Interviewer: What is the target, and where does the binder sit?

Designer: It is a YqcC-like domain-containing protein from Chromatiales, possibly just one domain of it. A 92-residue minibinder covers a largely hydrophobic patch of helices and loops, edged with charged residues.

Interviewer: Here is the target: MPEDYQELSRHLQRLEEELLAVGWWSDTPPDDHAMASTAPFCHDRMDFHQWLQWVLIPGFERLIEQQSALPKECAIAPMAEMAWREEDPVRVRNLVRILRDIDRQVSDP

And the starting binder: MFEKARELFREILRANSPEELEEASKKFGISFGDGIMLLGFMFQVRKNPELANFPKFRPFLASVMAKLGYGEEKLKEAIDTMLEVLDEIESQ

Computed backbone of the complex, before any changes:
Amino acid sequence: MPEDYQELSRHLQRLEEELLAVGWWSDTPPDDHAMASTAPFCHDRMDFHQWLQWVLIPGFERLIEQQSALPKECAIAPMAEMAWREEDPVRVRNLVRILRDIDRQVSDP
Amino acid sequence: MFEKARELFREILRANSPEELEEASKKFGISFGDGIMLLGFMFQVRKNPELANFPKFRPFLASVMAKLGYGEEKLKEAIDTMLEVLDEIESQ
Repeated sequence: MPEDYQELSRHLQRLEEELLAVGWWSDTPPDDHAMASTAPFCHDRMDFHQWLQWVLIPGFERLIEQQSALPKECAIAPMAEMAWREEDPVRVRNLVRILRDIDRQVSDP
Repeated sequence: MFEKARELFREILRANSPEELEEASKKFGISFGDGIMLLGFMFQVRKNPELANFPKFRPFLASVMAKLGYGEEKLKEAIDTMLEVLDEIESQ
């Protein structure tokens, strides 16, 4: 049980490091200044890498800290493949691999 | 019948913090983890509506709908409802 959460935590750290390496990590949350928006978390159109940084990673870290149930149907990598389908494959290949490891760890503990 | 699903989609999309997302998820009987995943899926569908029918997402969406009391035979109607909510929010 704690080993499964520790492995997930390591994958989340790998994900953060790779987002930094490809230039998709920001110290500032998505900007919601001067915009009428009903989108969550301060941004009307959160990009997929922003969702990873500001929703997925903190959310899963919170689940780990609380030892709460992880989602049984985890499909982050398919979302990434679709979101990044027009990106340079070299840029996103490692990100997608890390997300597949997360999906596997969460869905098939 | 689908009013539960419609309200879930609205509240997930309008959550303004991780705490609000967690509260919305629990209100409808899905886990915080399911709420995180649902929000990500809906953002992708907003950008590309054809993704709502992508087969790799069916097990996840079916799982969420089952927790609301809907069978898999209702999955197409749930997808249509999600698209209606996305259109509703976008027009505001």

What kind of evidence do we have?

Designer: Every structure and every change in binding is computed rather than measured.

Interviewer: Each round edits the running best. What do E19D and N48Q do?

Designer: Predicted affinity holds steady, so neither is kept. In binder helix 2, the shorter aspartate preserves the salt bridge to target R62. Glutamine in the loop loses a hydrogen bond to target R85, which suggests that bond contributes little.

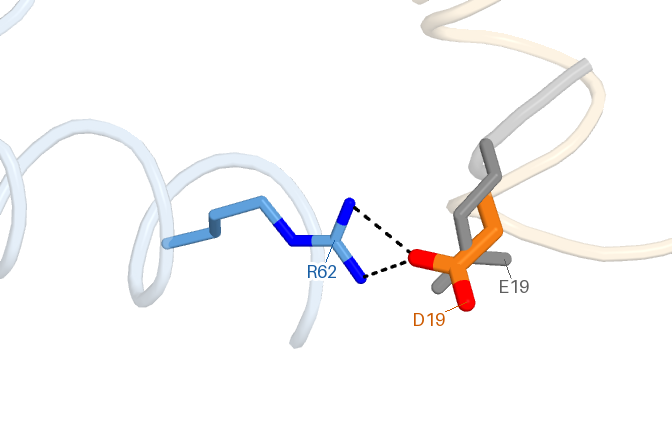
E19D beside target R62, with the old side chain gray, the new one orange and target residues blue. These views use one predicted model apiece and draw its polar contacts as dashes; the text follows the consensus of the predictions, so the two can differ.

Interviewer: What about N16R with I36F?

Designer: Predicted affinity falls, and the pair is dropped. Binder loop position 16 only grazes the target either way. In helix 3, phenylalanine keeps isoleucine's contacts with target L56, G59 and F60 and adds V55, but binder F32 and F43 lose some packing. The ring may be too bulky, though neither edit is isolated.

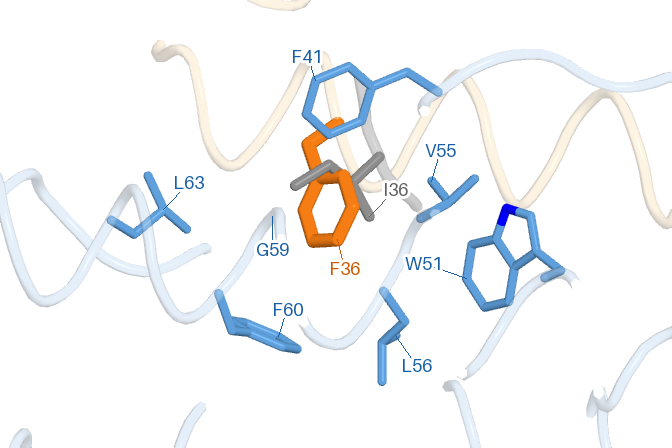
I36F among target V55, L56, G59 and F60.

Interviewer: And L13D with F54Y?

Designer: Predicted affinity hardly moves, so the running best stands. Binder position 13 still just brushes target P40. The loop tyrosine stays against target M82, reaches P78 and hydrogen-bonds to E81, without evident benefit.

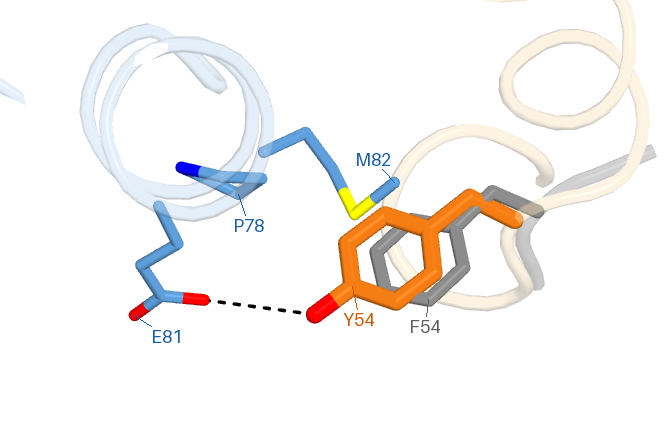
F54Y with target P78, E81 and M82.

Interviewer: How do M37L and P59K fare?

Designer: Predicted affinity rises, and both enter the running best. Leucine in helix 3 retains methionine's packing against target P71, C74 and I76 but leaves A75. Lysine in helix 5 forms a salt bridge with target E73, which proline scarcely reached. Binder F41 also takes over from binder F57 against target A75 and M79. Either the charge pairing or the repacking could be responsible.

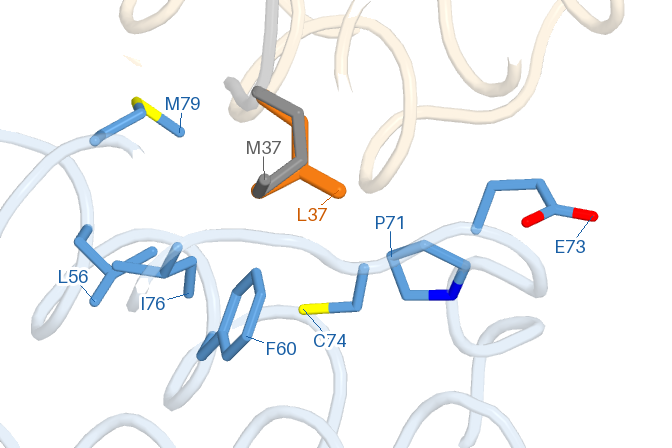
M37L near target P71, C74 and I76.

Interviewer: What does N16S do alone?

Designer: It leaves predicted affinity about level and is not kept. Like asparagine, serine only skims the target loop around F41.

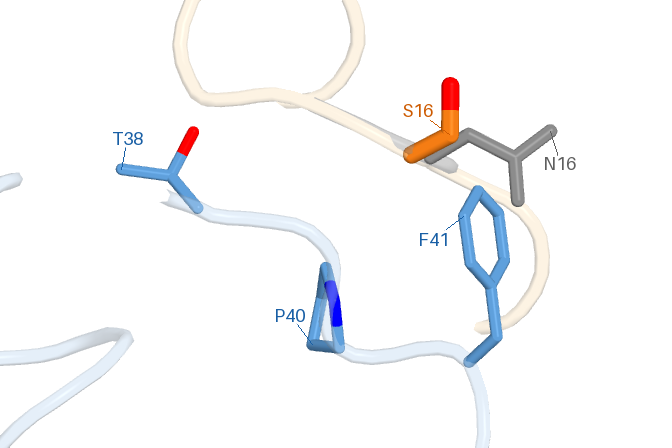
N16S beside target T38, P40 and F41.

Interviewer: What happens with K47I and K56M?

Designer: Together they make predicted affinity fall, so both lysines stay. Binder K47 hydrogen-bonds to the backbone of target M46, whereas isoleucine has no polar tip and finds no lasting contact. Methionine keeps target A75 and adds P78, while binder F41 loses its contact with that alanine. The missing hydrogen bond is a plausible cause, but unproven.

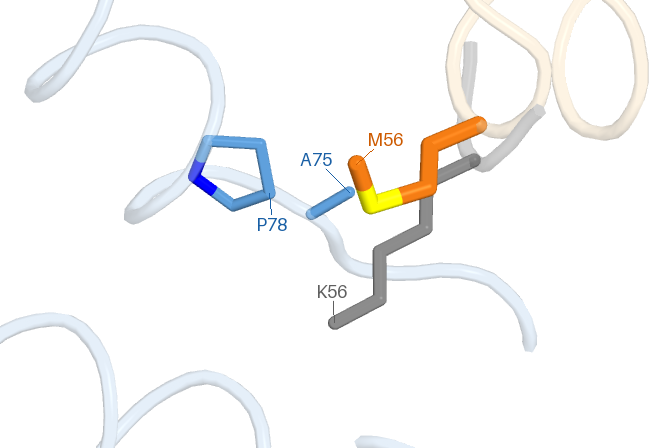
K56M with target A75 and P78.

Interviewer: And P18L with E90D?

Designer: This round brings a rise in predicted affinity, and both are carried forward. In helix 2, proline only grazed target R62, while leucine lies against target F41, V55, P58 and G59. In helix 6, the shorter aspartate eases a close approach to target D44, another negative charge. Added hydrophobic burial and reduced repulsion could both contribute.

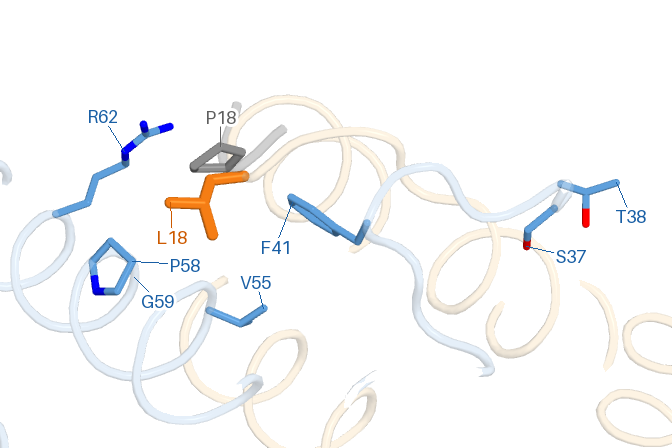
P18L among target F41, V55, P58, G59 and R62.

Interviewer: What comes of F43Y and K56I?

Designer: Predicted affinity is much the same, and neither is retained. Tyrosine in helix 3 keeps target M46 and W51 but loses H43, and isoleucine keeps target A75 but loses P78. Binder F57 gains packing as binder F41 loses it, perhaps an even trade.

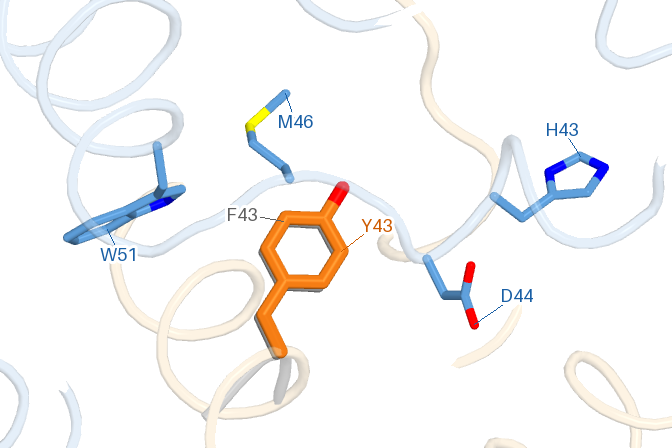
F43Y near target H43, M46 and W51.

Interviewer: How about F54H?

Designer: Predicted affinity rises, so histidine joins the running best. The smaller, more polar ring rests on target P78 instead of M82. It may suit this loop position better, but the contacts alone do not explain the gain.

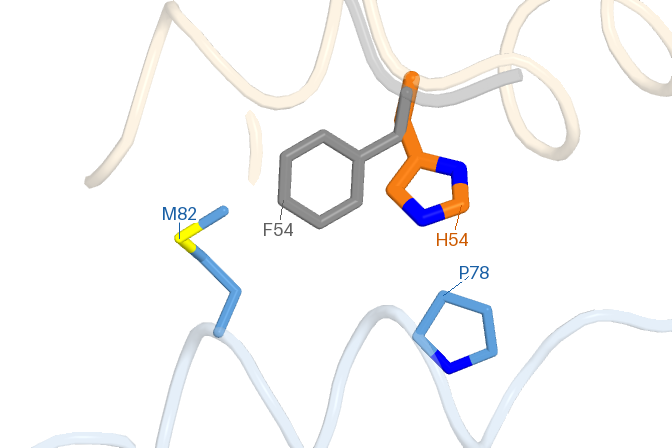
F54H with target P78 and M82.

Interviewer: What about N16S with Q44E?

Designer: There is no real shift in predicted affinity, and both are set aside. Serine remains peripheral. Glutamate in helix 3 packs against target F48 and M79 as glutamine did, so shape may matter more than charge there.

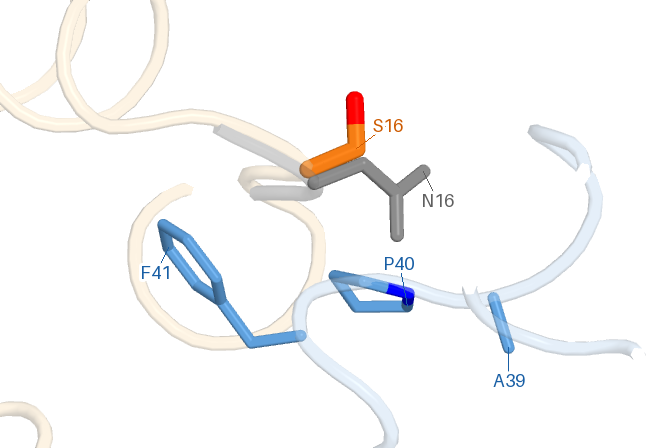
N16S near target A39, P40 and F41.

Interviewer: And E19Y?

Designer: Predicted affinity stays about level, and glutamate remains. Tyrosine gives up the salt bridge to target R62, while one appears between binder E50 and target R85. The first may be dispensable, or the second may compensate.

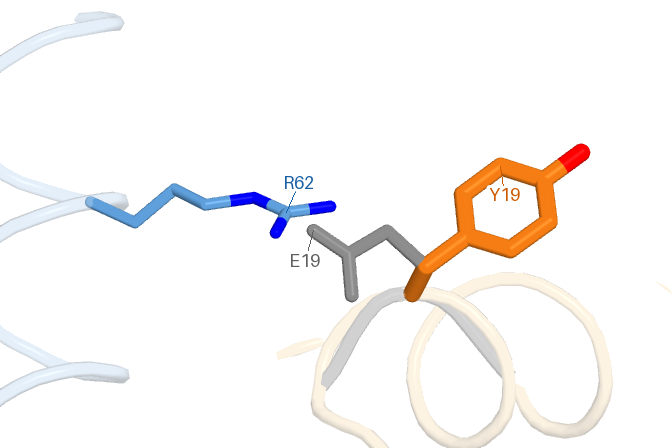
E19Y beside target R62.

Interviewer: What do L39I and E50S do?

Designer: They make little difference to predicted affinity and are not adopted. Isoleucine in helix 3 meets target F41 as the similarly sized leucine did. Serine in helix 4 merely brushes target M82, where glutamate had no stable contact.

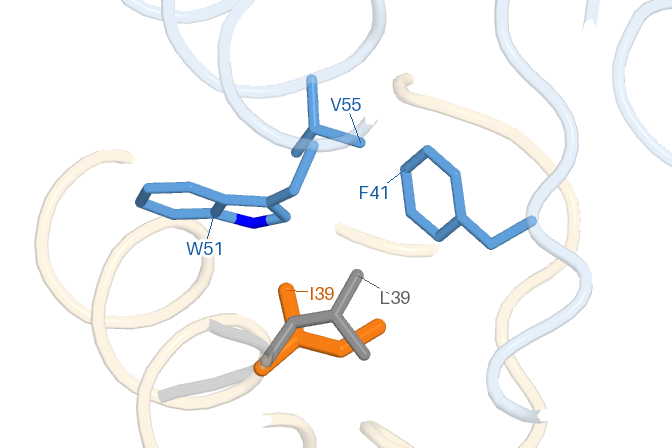
L39I with target F41, W51 and V55.

Interviewer: How do L37Q and S63D fare?

Designer: Predicted affinity falls, leaving the running best in place. Glutamine hydrogen-bonds to the backbone of target E73 and A75, but loses leucine's packing against P71 and I76. Aspartate puts a negative charge near target E73, and binder F60 loses its contact there. Lost hydrophobic packing and repulsion are both plausible costs.

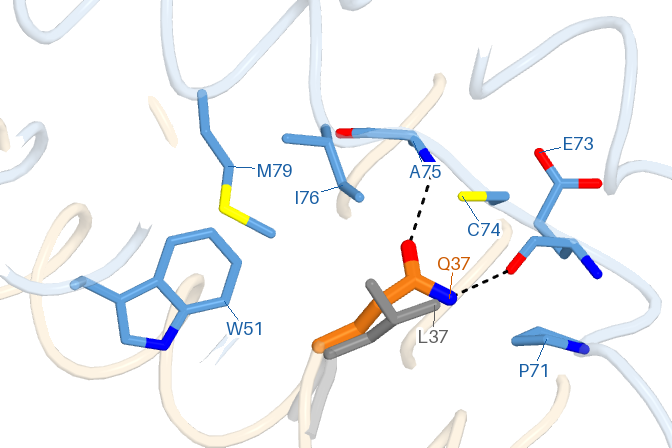
L37Q among target P71, E73, C74, A75 and I76.

Interviewer: What about N16S with S17T?

Designer: Predicted affinity is essentially unchanged, so neither stays. Threonine picks up packing against target A39, while binder position 16 still makes only glancing contacts. This loop seems to add little.

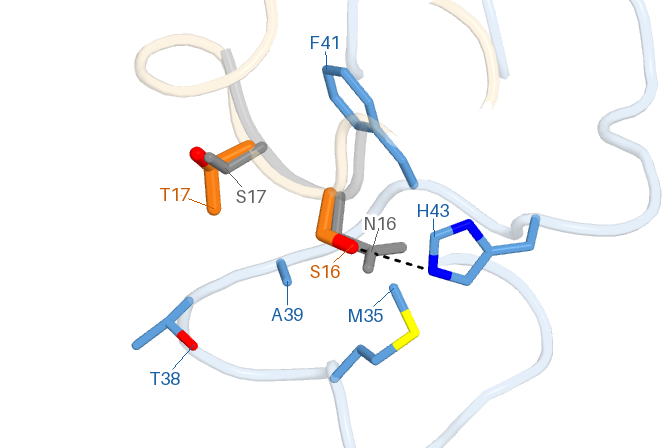
N16S and S17T near target M35, A39 and F41.

Interviewer: And F60K in the binder?

Designer: Predicted affinity holds, and the edit is not kept. Lysine in helix 5 lies against target E73 as phenylalanine did and hydrogen-bonds to the backbone of target K72. Binder K59 loses its packing against target E73, and other contacts come and go, possibly cancelling out.

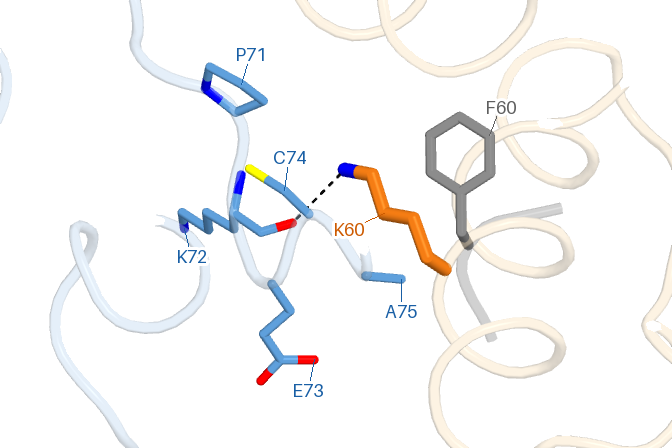
F60K beside target K72 and E73.

Interviewer: What does L37F do?

Designer: Predicted affinity falls sharply, so leucine stays. Phenylalanine retains target P71, C74 and I76 and also meets target L56, F60 and E73. The ring probably crowds a space that leucine already fills, so touching more of the target need not mean fitting better.

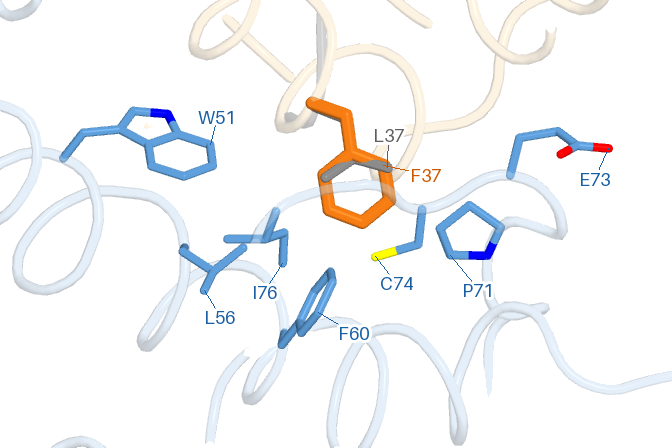
L37F among target L56, F60, P71, C74 and I76.

Interviewer: Which design is best overall?

Designer: The one carrying P18L, M37L, F54H, P59K and E90D. Its predicted affinity is far above the start's, and its interface is modelled with confidence.

Its sequence is: MFEKARELFREILRANSLEELEEASKKFGISFGDGILLLGFMFQVRKNPELANHPKFRKFLASVMAKLGYGEEKLKEAIDTMLEVLDEIDSQ

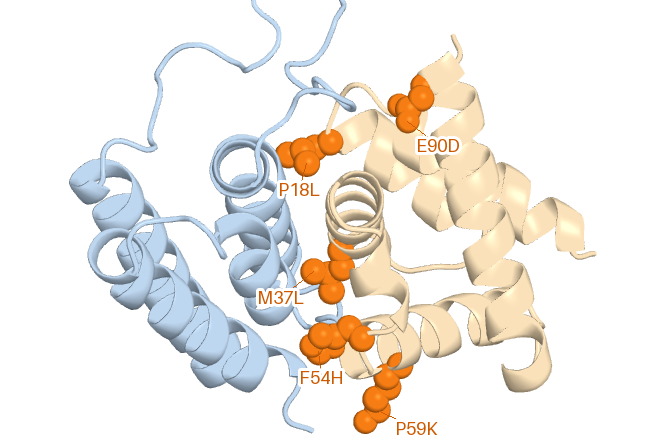
The final complex, with the target pale blue, the binder pale orange and side chains that differ from the start as orange spheres.

Interviewer: So what does this target want from a binder?

Designer: The predictions favor a hydrophobic centre of medium-sized aliphatic side chains: binder L18 against target F41, V55 and P58, binder I36 against target L56, G59 and F60, and binder L37 against target P71, C74 and I76. Binder aromatics flank it, with F32 on target L63, F41 on target M79 and F43 on target W51. At binder position 54, histidine is preferred to phenylalanine.

Around the rim, they favor complementary charges, with binder K59 near target E73 and binder E22 near target R62, and the shorter acid at binder position 90 near target D44. Some of this rests on paired edits or on contacts never varied.

The clearest thing to avoid is phenylalanine at binder position 37. Paired edits also caution against a polar residue there, a bulky ring at 36, a hydrophobic replacement for binder K47, and an acid at binder position 63, beside target E73.